User: The target is an AraC/XylS-type helix-turn-helix domain protein from Flavobacteriaceae. Its site spans helices and loops, and the binder is a nanobody, numbered sequentially along its chain.

Target: MFGQWKKVKYTCALMKIETKEDASGKIYGRFMKLLDEQFPVHDIYSLPVERRPSEYAKELHIHVNHLNRVVKKHLGKTTTQVISERVLEESKRLLENTPYSIIEISIVLGFSEPSHFSYFFKKRAGSSPVFYREVKNKKDSWI

Starting nanobody: DVQLQASGGGSVQAGGSLRLSCVASQNIANMRAVGWYRQVPGSQRERVALIARSYIFYAGSVEGRFTISRDNAKNSIYLQMNNLKPEDSAVYYCRAANFRSYWGQGTQVTVSS

Predicted complex (target, then binder):
């Protein structure tokens, strides 16, 4: 009787753990899909990137605090940090590989003001968007 | 789930005007974008006008002739089309988008020479 009870208990606990991890992992996977599908930005007429964690949570039908816990559990970062890192990666790509203006880039990356984008970029990349682009483009002019 | 009802299409001679309306079944104020697209049979649906947050975009072929607007209190999106040309003839679709896109049923615009 004890052995059978322990076996049933372990099975229930394992199923509970796996079910809980599946639910959290499903939310995490759905969040990452929502985020990643916005990239790469193909042109200046693309939908602006969603930068507000609450809008992701609304799409997932959960409270934003729940989304934050799930993202923190899987990545050790806040939802805002995860979004910002992807936005920074894309901003560098657009600055390096497109002729889009700083204003156009700020719009498609979901900033309300171009100055907010410039501040965001300088804080994280160490230089203004204009200067960053100038440095990357100067290697072509030495030909 | 958001339902969009487009109206205001019709037939007009070149140089004329039309005003399209699109009414949403629920609040669309927080959508990432709302706008108008058009499609001619055998072609891809093309962007005509888009409101993305506070920014407005127009296709180059309609800039200066078309004006997009919205009324959040009425859950409505509008397209004022002036100085219409035969090449503006198409089915016009309204769109509201966040992570998913919601489309109106379309309204036919026909511009004769």
């Amino acid at each position: 009787m004890f052995g059978q009870w322990k076996k049933v208990k372990y099975t229930c606990a394992l199923m509970k753990i796996e079910t809980k991890e599946d639910a959290s992992g499903k939310i995490y996977g759905r969040f990452m899909k929502l985020l990643d599908e916005q990239f790469p930005v193909h042109d200046i007429y693309s939908l602006p990137v969603e930068r507000r964690p609450s809008e992701y949570a609304k799409e997932l039908h959960i409270h934003v605090n729940h989304l934050n816990r799930v993202v923190k559990k899987h990545l050790g970062k806040t939802t805002t940090q995860v979004i910002s890192e992807r936005v920074l990666e894309e901003s560098k790509r657009l600055l390096e590989n497109t002729p889009y203006s700083i204003i156009e880039i700020s719009i498609v990356l979901g900033f309300s003001e171009p100055s907010h984008f410039s501040y965001f970029f300088k804080k994280r990349a160490g230089s203004s968007p204009v200067f960053y682009r100038e440095v990357k483009n100067k290697k072509d002019s030495w030909i | 789930d958001v339902q969009l009802q487009a109206s205001g299409g019709g037939s007009v001679q070149a140089g004329g005007s039309l005003r399209l309306s699109c009414v949403a079944s629920q609040n669309i104020a927080n959508m990432r974008a709302v706008g108008w697209y058009r499609q001619v049979p055998g072609s891809q649906r093309e962007r005509v006008a888009l409101i993305a947050r506070s920014y407005i975009f127009y296709a180059g072929s309609v800039e200066g002739r078309f004006t997009i607007s919205r009324d959040n209190a009425k859950n409505s999106i509008y397209l004022q089309m002036n100085n219409l040309k035969p090449e503006d003839s198409a089915v016009y679709y309204c769109r509201a988008a966040n992570f998913r896109s919601y489309w109106g049923q379309g309204t036919q615009v026909t511009v004769s020479s």

What does N30S do in the binder's CDR1?

Reply: All structures and binding effects here are computed rather than measured, and may be mistaken. N30 grazes target R52, E55 and K58. The design ranks about level with the start, which remains the current lead. Serine hydrogen-bonds to target R52 through its backbone, which needs no particular side chain.

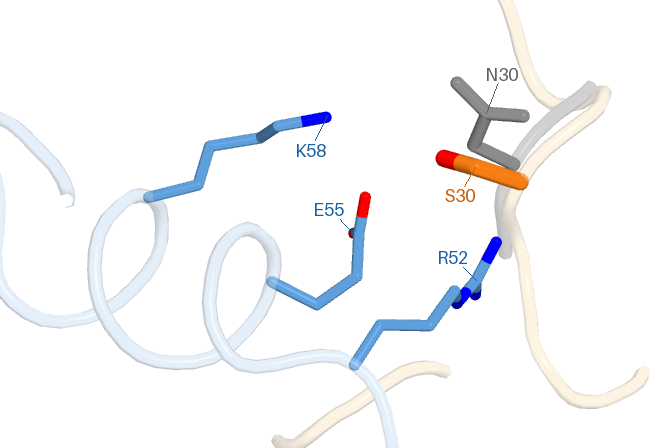
N30S is shown with the old side chain in gray, the new in orange, and target R52, E55 and K58 in blue. Dashes in these pictures mark polar contacts in a single prediction; the discussion ignores those that don't recur across predictions.

User: And A29S next door?

Reply: A29 has no lasting target contact. Computed binding hardly moves, so alanine stays. Serine finds no steady partner either.

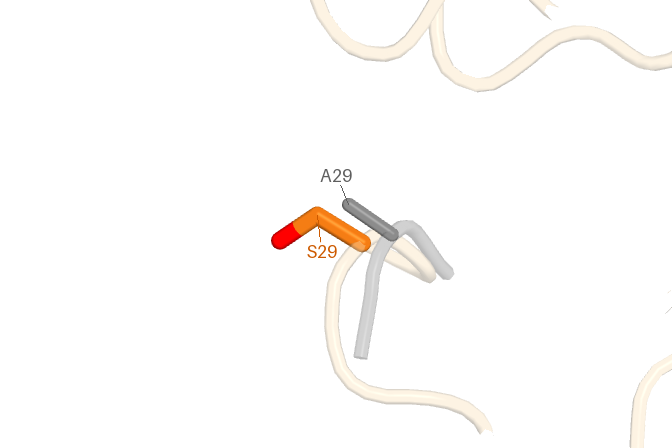
A29S has no target residue close enough to draw.

User: What about N98S in CDR3?

Reply: N98 hydrogen-bonds to target E55. The substitution is predicted to improve binding, and this design becomes the current lead. Serine loses that bond and only brushes target L47, so the contacts don't explain the gain.

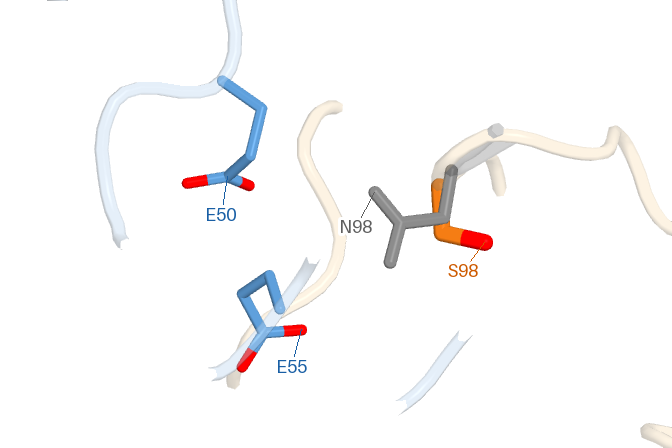
N98S appears beside target E50 and E55.

User: What happens with R32S in CDR1?

Reply: R32 lies against target L47 and E50 and hydrogen-bonds to Q38 and the P48 backbone. Predicted affinity decreases, so arginine stays. Serine makes just a hydrogen bond to target E50, and is probably too short to span the same surface.

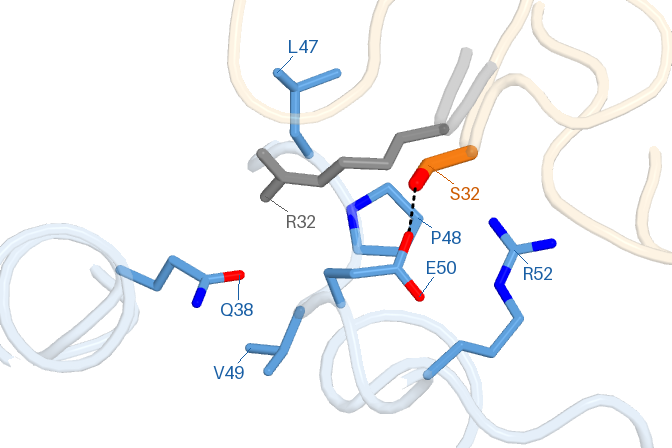
R32S is shown with target Q38, L47, P48 and E50.

User: How about A52I+R95I+F99M?

Reply: In CDR2, A52 rests on target P48. In CDR3, R95 grazes target L47, while F99 sits among target L34, E50, Y56 and E59. The design scores far below the current lead. I52 adds target I107, I95 presses on L47, and M99 keeps phenylalanine's partners and adds E55. However, the binder shifts and its R32 leaves target L47. Losing the aromatic ring may matter, but no substitution is isolated.

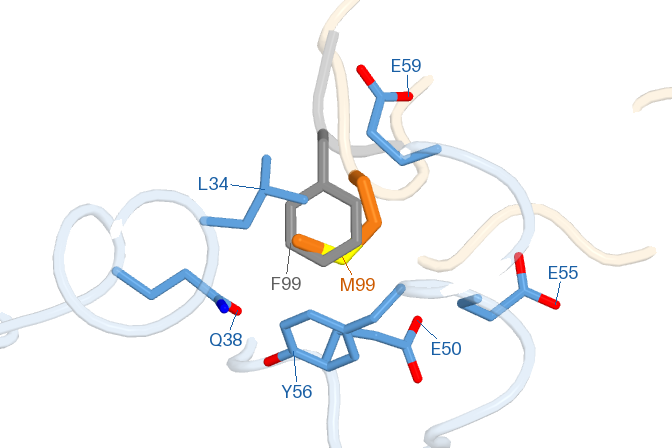
F99M is shown among target L34, E50, Y56 and E59.

User: And F99Y alone?

Reply: This adds a hydroxyl to the ring lying against target L34, E50, Y56 and E59. Computed binding goes down sharply. No reliable binding arrangement emerges, so I can only infer that the polar group fits this spot poorly.

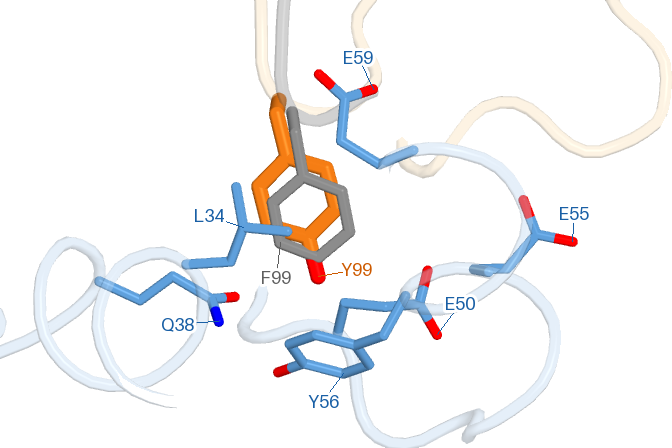
F99Y appears with target L34, E50, Y56 and E59.

User: What does S54D+Y55H+R100Q do?

Reply: In CDR2, S54 brushes target S112, and Y55 contacts target I107 and hydrogen-bonds to the S112 backbone. R100 in CDR3 forms a salt bridge with target E59. The design ranks lower and is dropped. D54 has no stable contact, H55 keeps only I107, and Q100 reduces the salt bridge to a hydrogen bond. Any of these losses could outweigh a new salt bridge between binder R53 and target E50.

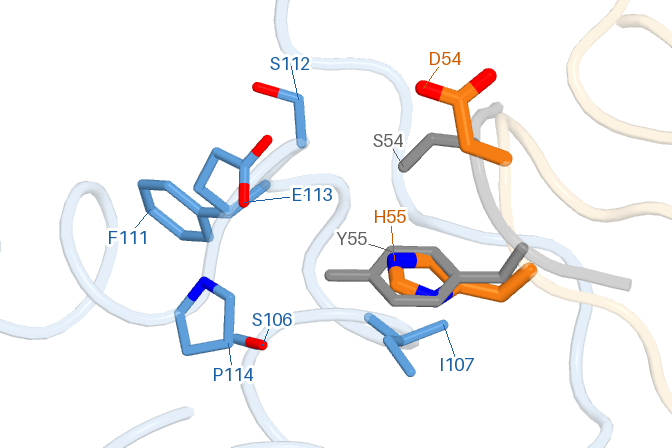
S54D+Y55H is shown near target I107, S112 and P114.

User: What about F57L in CDR2?

Reply: In the current lead, F57 rests against target Y45. Predicted affinity is essentially unchanged, and phenylalanine stays. Leucine contacts target I107 instead, while binder Y55 gains contacts with target S106 and S112, perhaps an even trade.

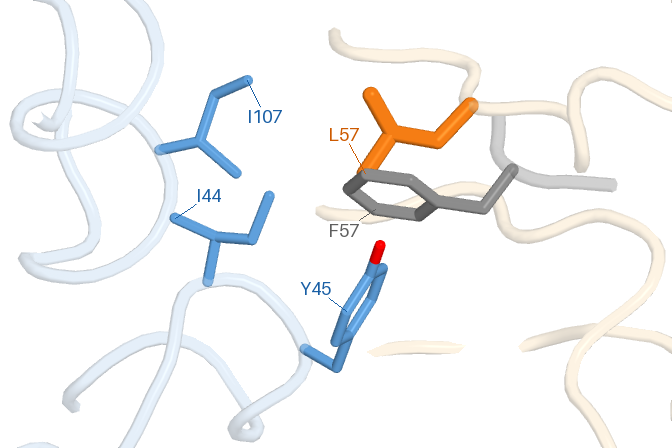
F57L appears beside target I44, Y45 and I107.

User: And N30A+A97M+R100K?

Reply: N30 makes a backbone hydrogen bond to target R52, A97 in CDR3 touches target L47, and R100 pairs with target E59. The combination is predicted to impair binding. M97 still meets L47, but A30 and K100 only skim the target, and binder F57 loses target Y45. The missing salt bridge is a plausible cause, though the effects can't be separated.

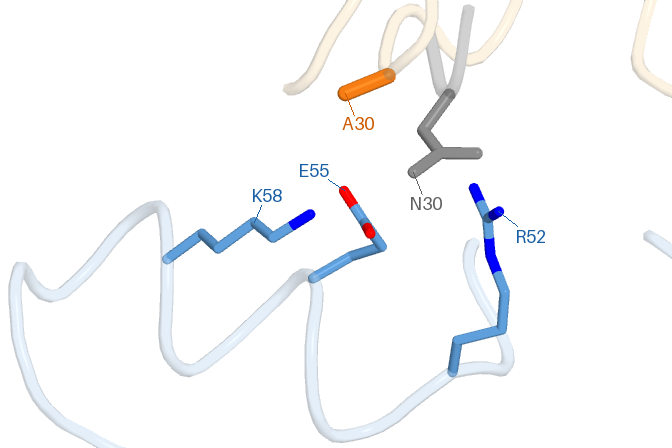
N30A is shown with target R52, E55 and K58.

User: How does F99T fare?

Reply: It replaces the ring contacting target L34, E50, Y56 and E59. The design ranks far lower, so F99 stays. The complex can't be modelled with confidence; small, polar threonine probably cannot fill the ring's space.

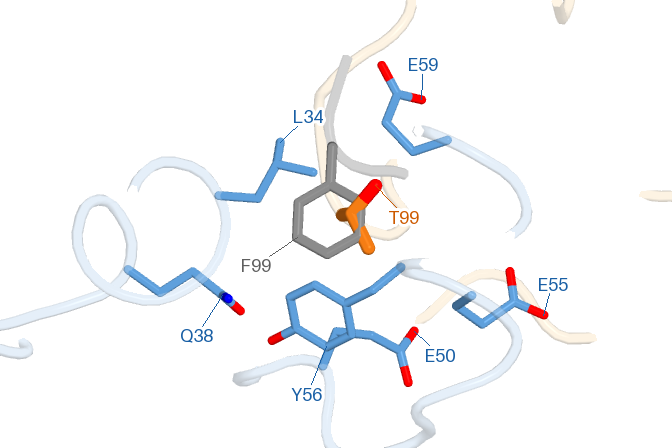
F99T is shown among target L34, E50, Y56 and E59.

User: What about A33L+A52L+Y55F?

Reply: A33 in CDR1 scarcely reaches target L47, A52 touches target P48, and Y55 meets target I107 and the S112 backbone. Computed binding goes up, making this the current lead. L33 settles against L47, L52 spans target Y45, P48 and I107, and F55 trades the hydrogen bond for contact along target I107, S112, E113 and P114. Binder R32 and framework R47 also gain salt bridges to target E50 and D43, respectively. Broader nonpolar contact probably helps, though no single substitution can take the credit.

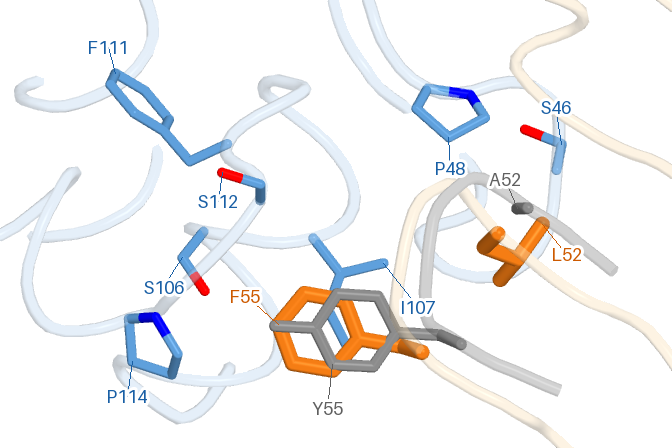
A52L+Y55F appears with target P48, I107, S112 and P114.

User: And R53L in CDR2?

Reply: R53 touches target P48 and hydrogen-bonds to the G110 backbone, but sits near the target's positively charged R52. The design scores above the current lead and replaces it. Leucine lies against P48 and G110. Relief of charge repulsion is a likely reason, although binder R32 now approaches target R52.

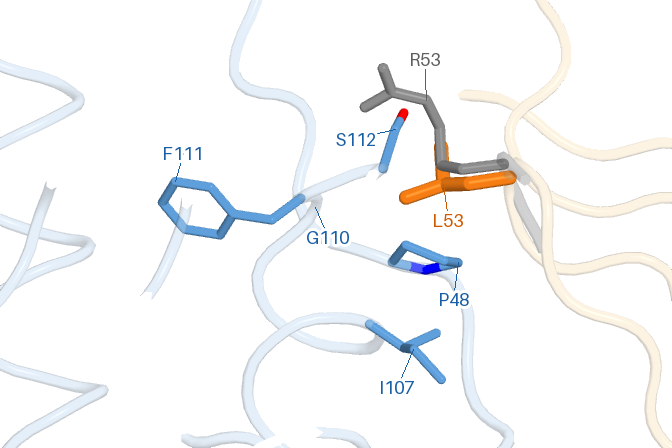
R53L is shown beside target P48 and G110.

User: What does F55R do?

Reply: F55 covers target I107, S112 and P114. The design scores about the same, so phenylalanine is retained. Arginine keeps only I107, and the contacts don't show why this costs so little.

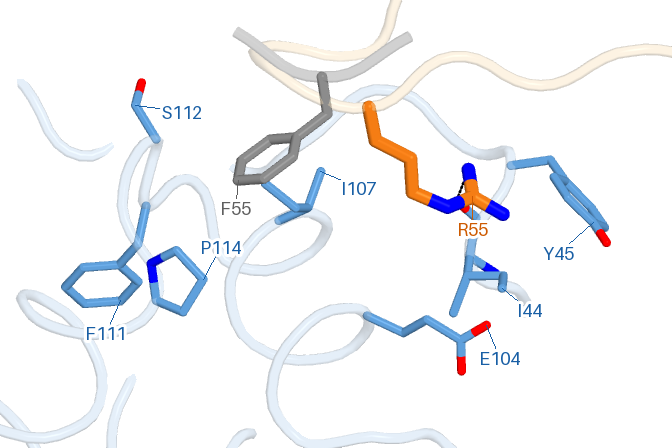
F55R appears with target I107, S112 and P114.

User: How about N30L?

Reply: N30 now touches and hydrogen-bonds to target E55, alongside its backbone bond to target R52. Predicted affinity holds steady, and the current lead stands. Leucine keeps the backbone bond and leans on R52, possibly offsetting the loss of E55.

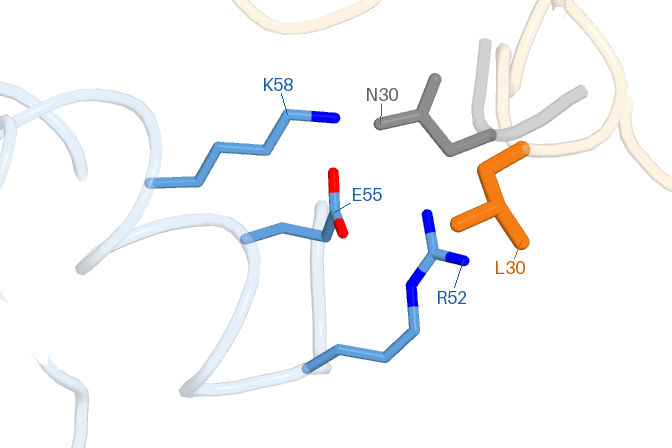
N30L is shown near target R52, E55 and K58.

User: And L52P?

Reply: L52 contacts target Y45, P48 and I107. The ranking barely changes, and leucine stays. Proline retains P48 and I107, which may suffice, even though binder R47 loses its salt bridge to target D43.

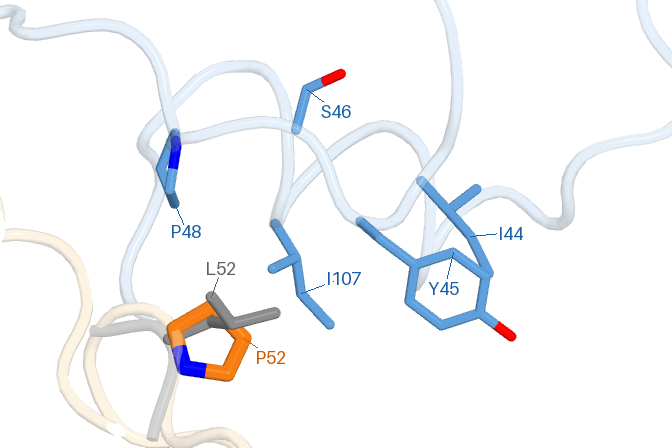
L52P appears beside target Y45, P48 and I107.

User: What happens with F57I+S98W+F99Y?

Reply: F57 rests on target Y45, S98 brushes target L47, and F99 contacts target L34, E50, Y56 and E59. Predicted affinity decreases steeply. I57 keeps Y45, and W98 reaches target E55, K58 and E59. Y99 hydrogen-bonds to target E37 but loses E50 and Y56. Tyrosine is the likeliest cause, since F99Y alone also ranks far lower, but the others may contribute.

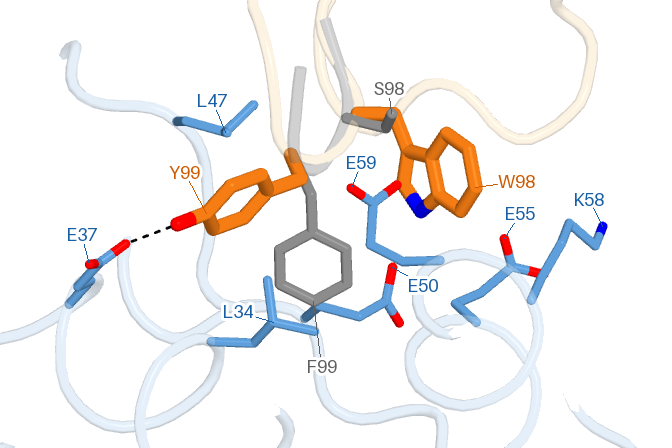
S98W+F99Y is shown with target L34, E37, E55, K58 and E59.

User: Which design ranks highest overall?

Reply: The one carrying A33L+A52L+R53L+Y55F+N98S. It ranks far higher than the start, with a confidently predicted interface.

Its sequence: DVQLQASGGGSVQAGGSLRLSCVASQNIANMRLVGWYRQVPGSQRERVALILLSFIFYAGSVEGRFTISRDNAKNSIYLQMNNLKPEDSAVYYCRAASFRSYWGQGTQVTVSS

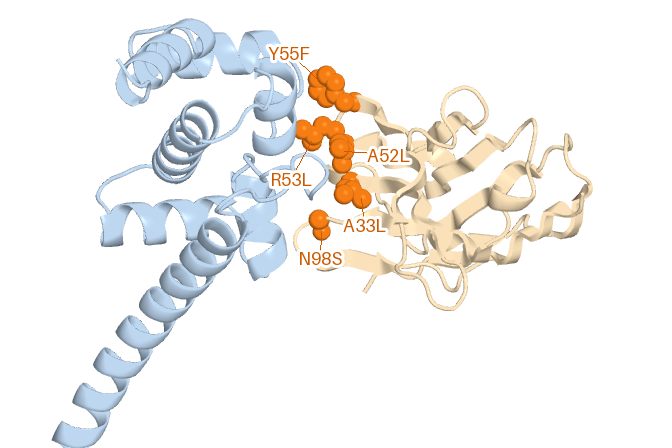
The whole final complex shows the target in pale blue, the binder in pale orange, and side chains that differ from the start as orange spheres.

User: So what does this target want from a binder?

Reply: The predictions most clearly favor phenylalanine at binder position 99, against target L34, E50, Y56 and E59. They also favor a long arginine at 32, along the target loop from L47 to E50, and probably arginine at 100 to pair with target E59. Binder R47 and F57 cover target Y45, and serine is preferred to asparagine at binder position 98.

Around target L47, P48 and I107, they favor nonpolar binder side chains: L53 and, as a group, L33, L52 and F55. Binder positions 29, 30, 52, 55 and 57 tolerate the single substitutions tried. The predictions argue against tyrosine or threonine at 99, serine at 32, and arginine at 53 near target R52.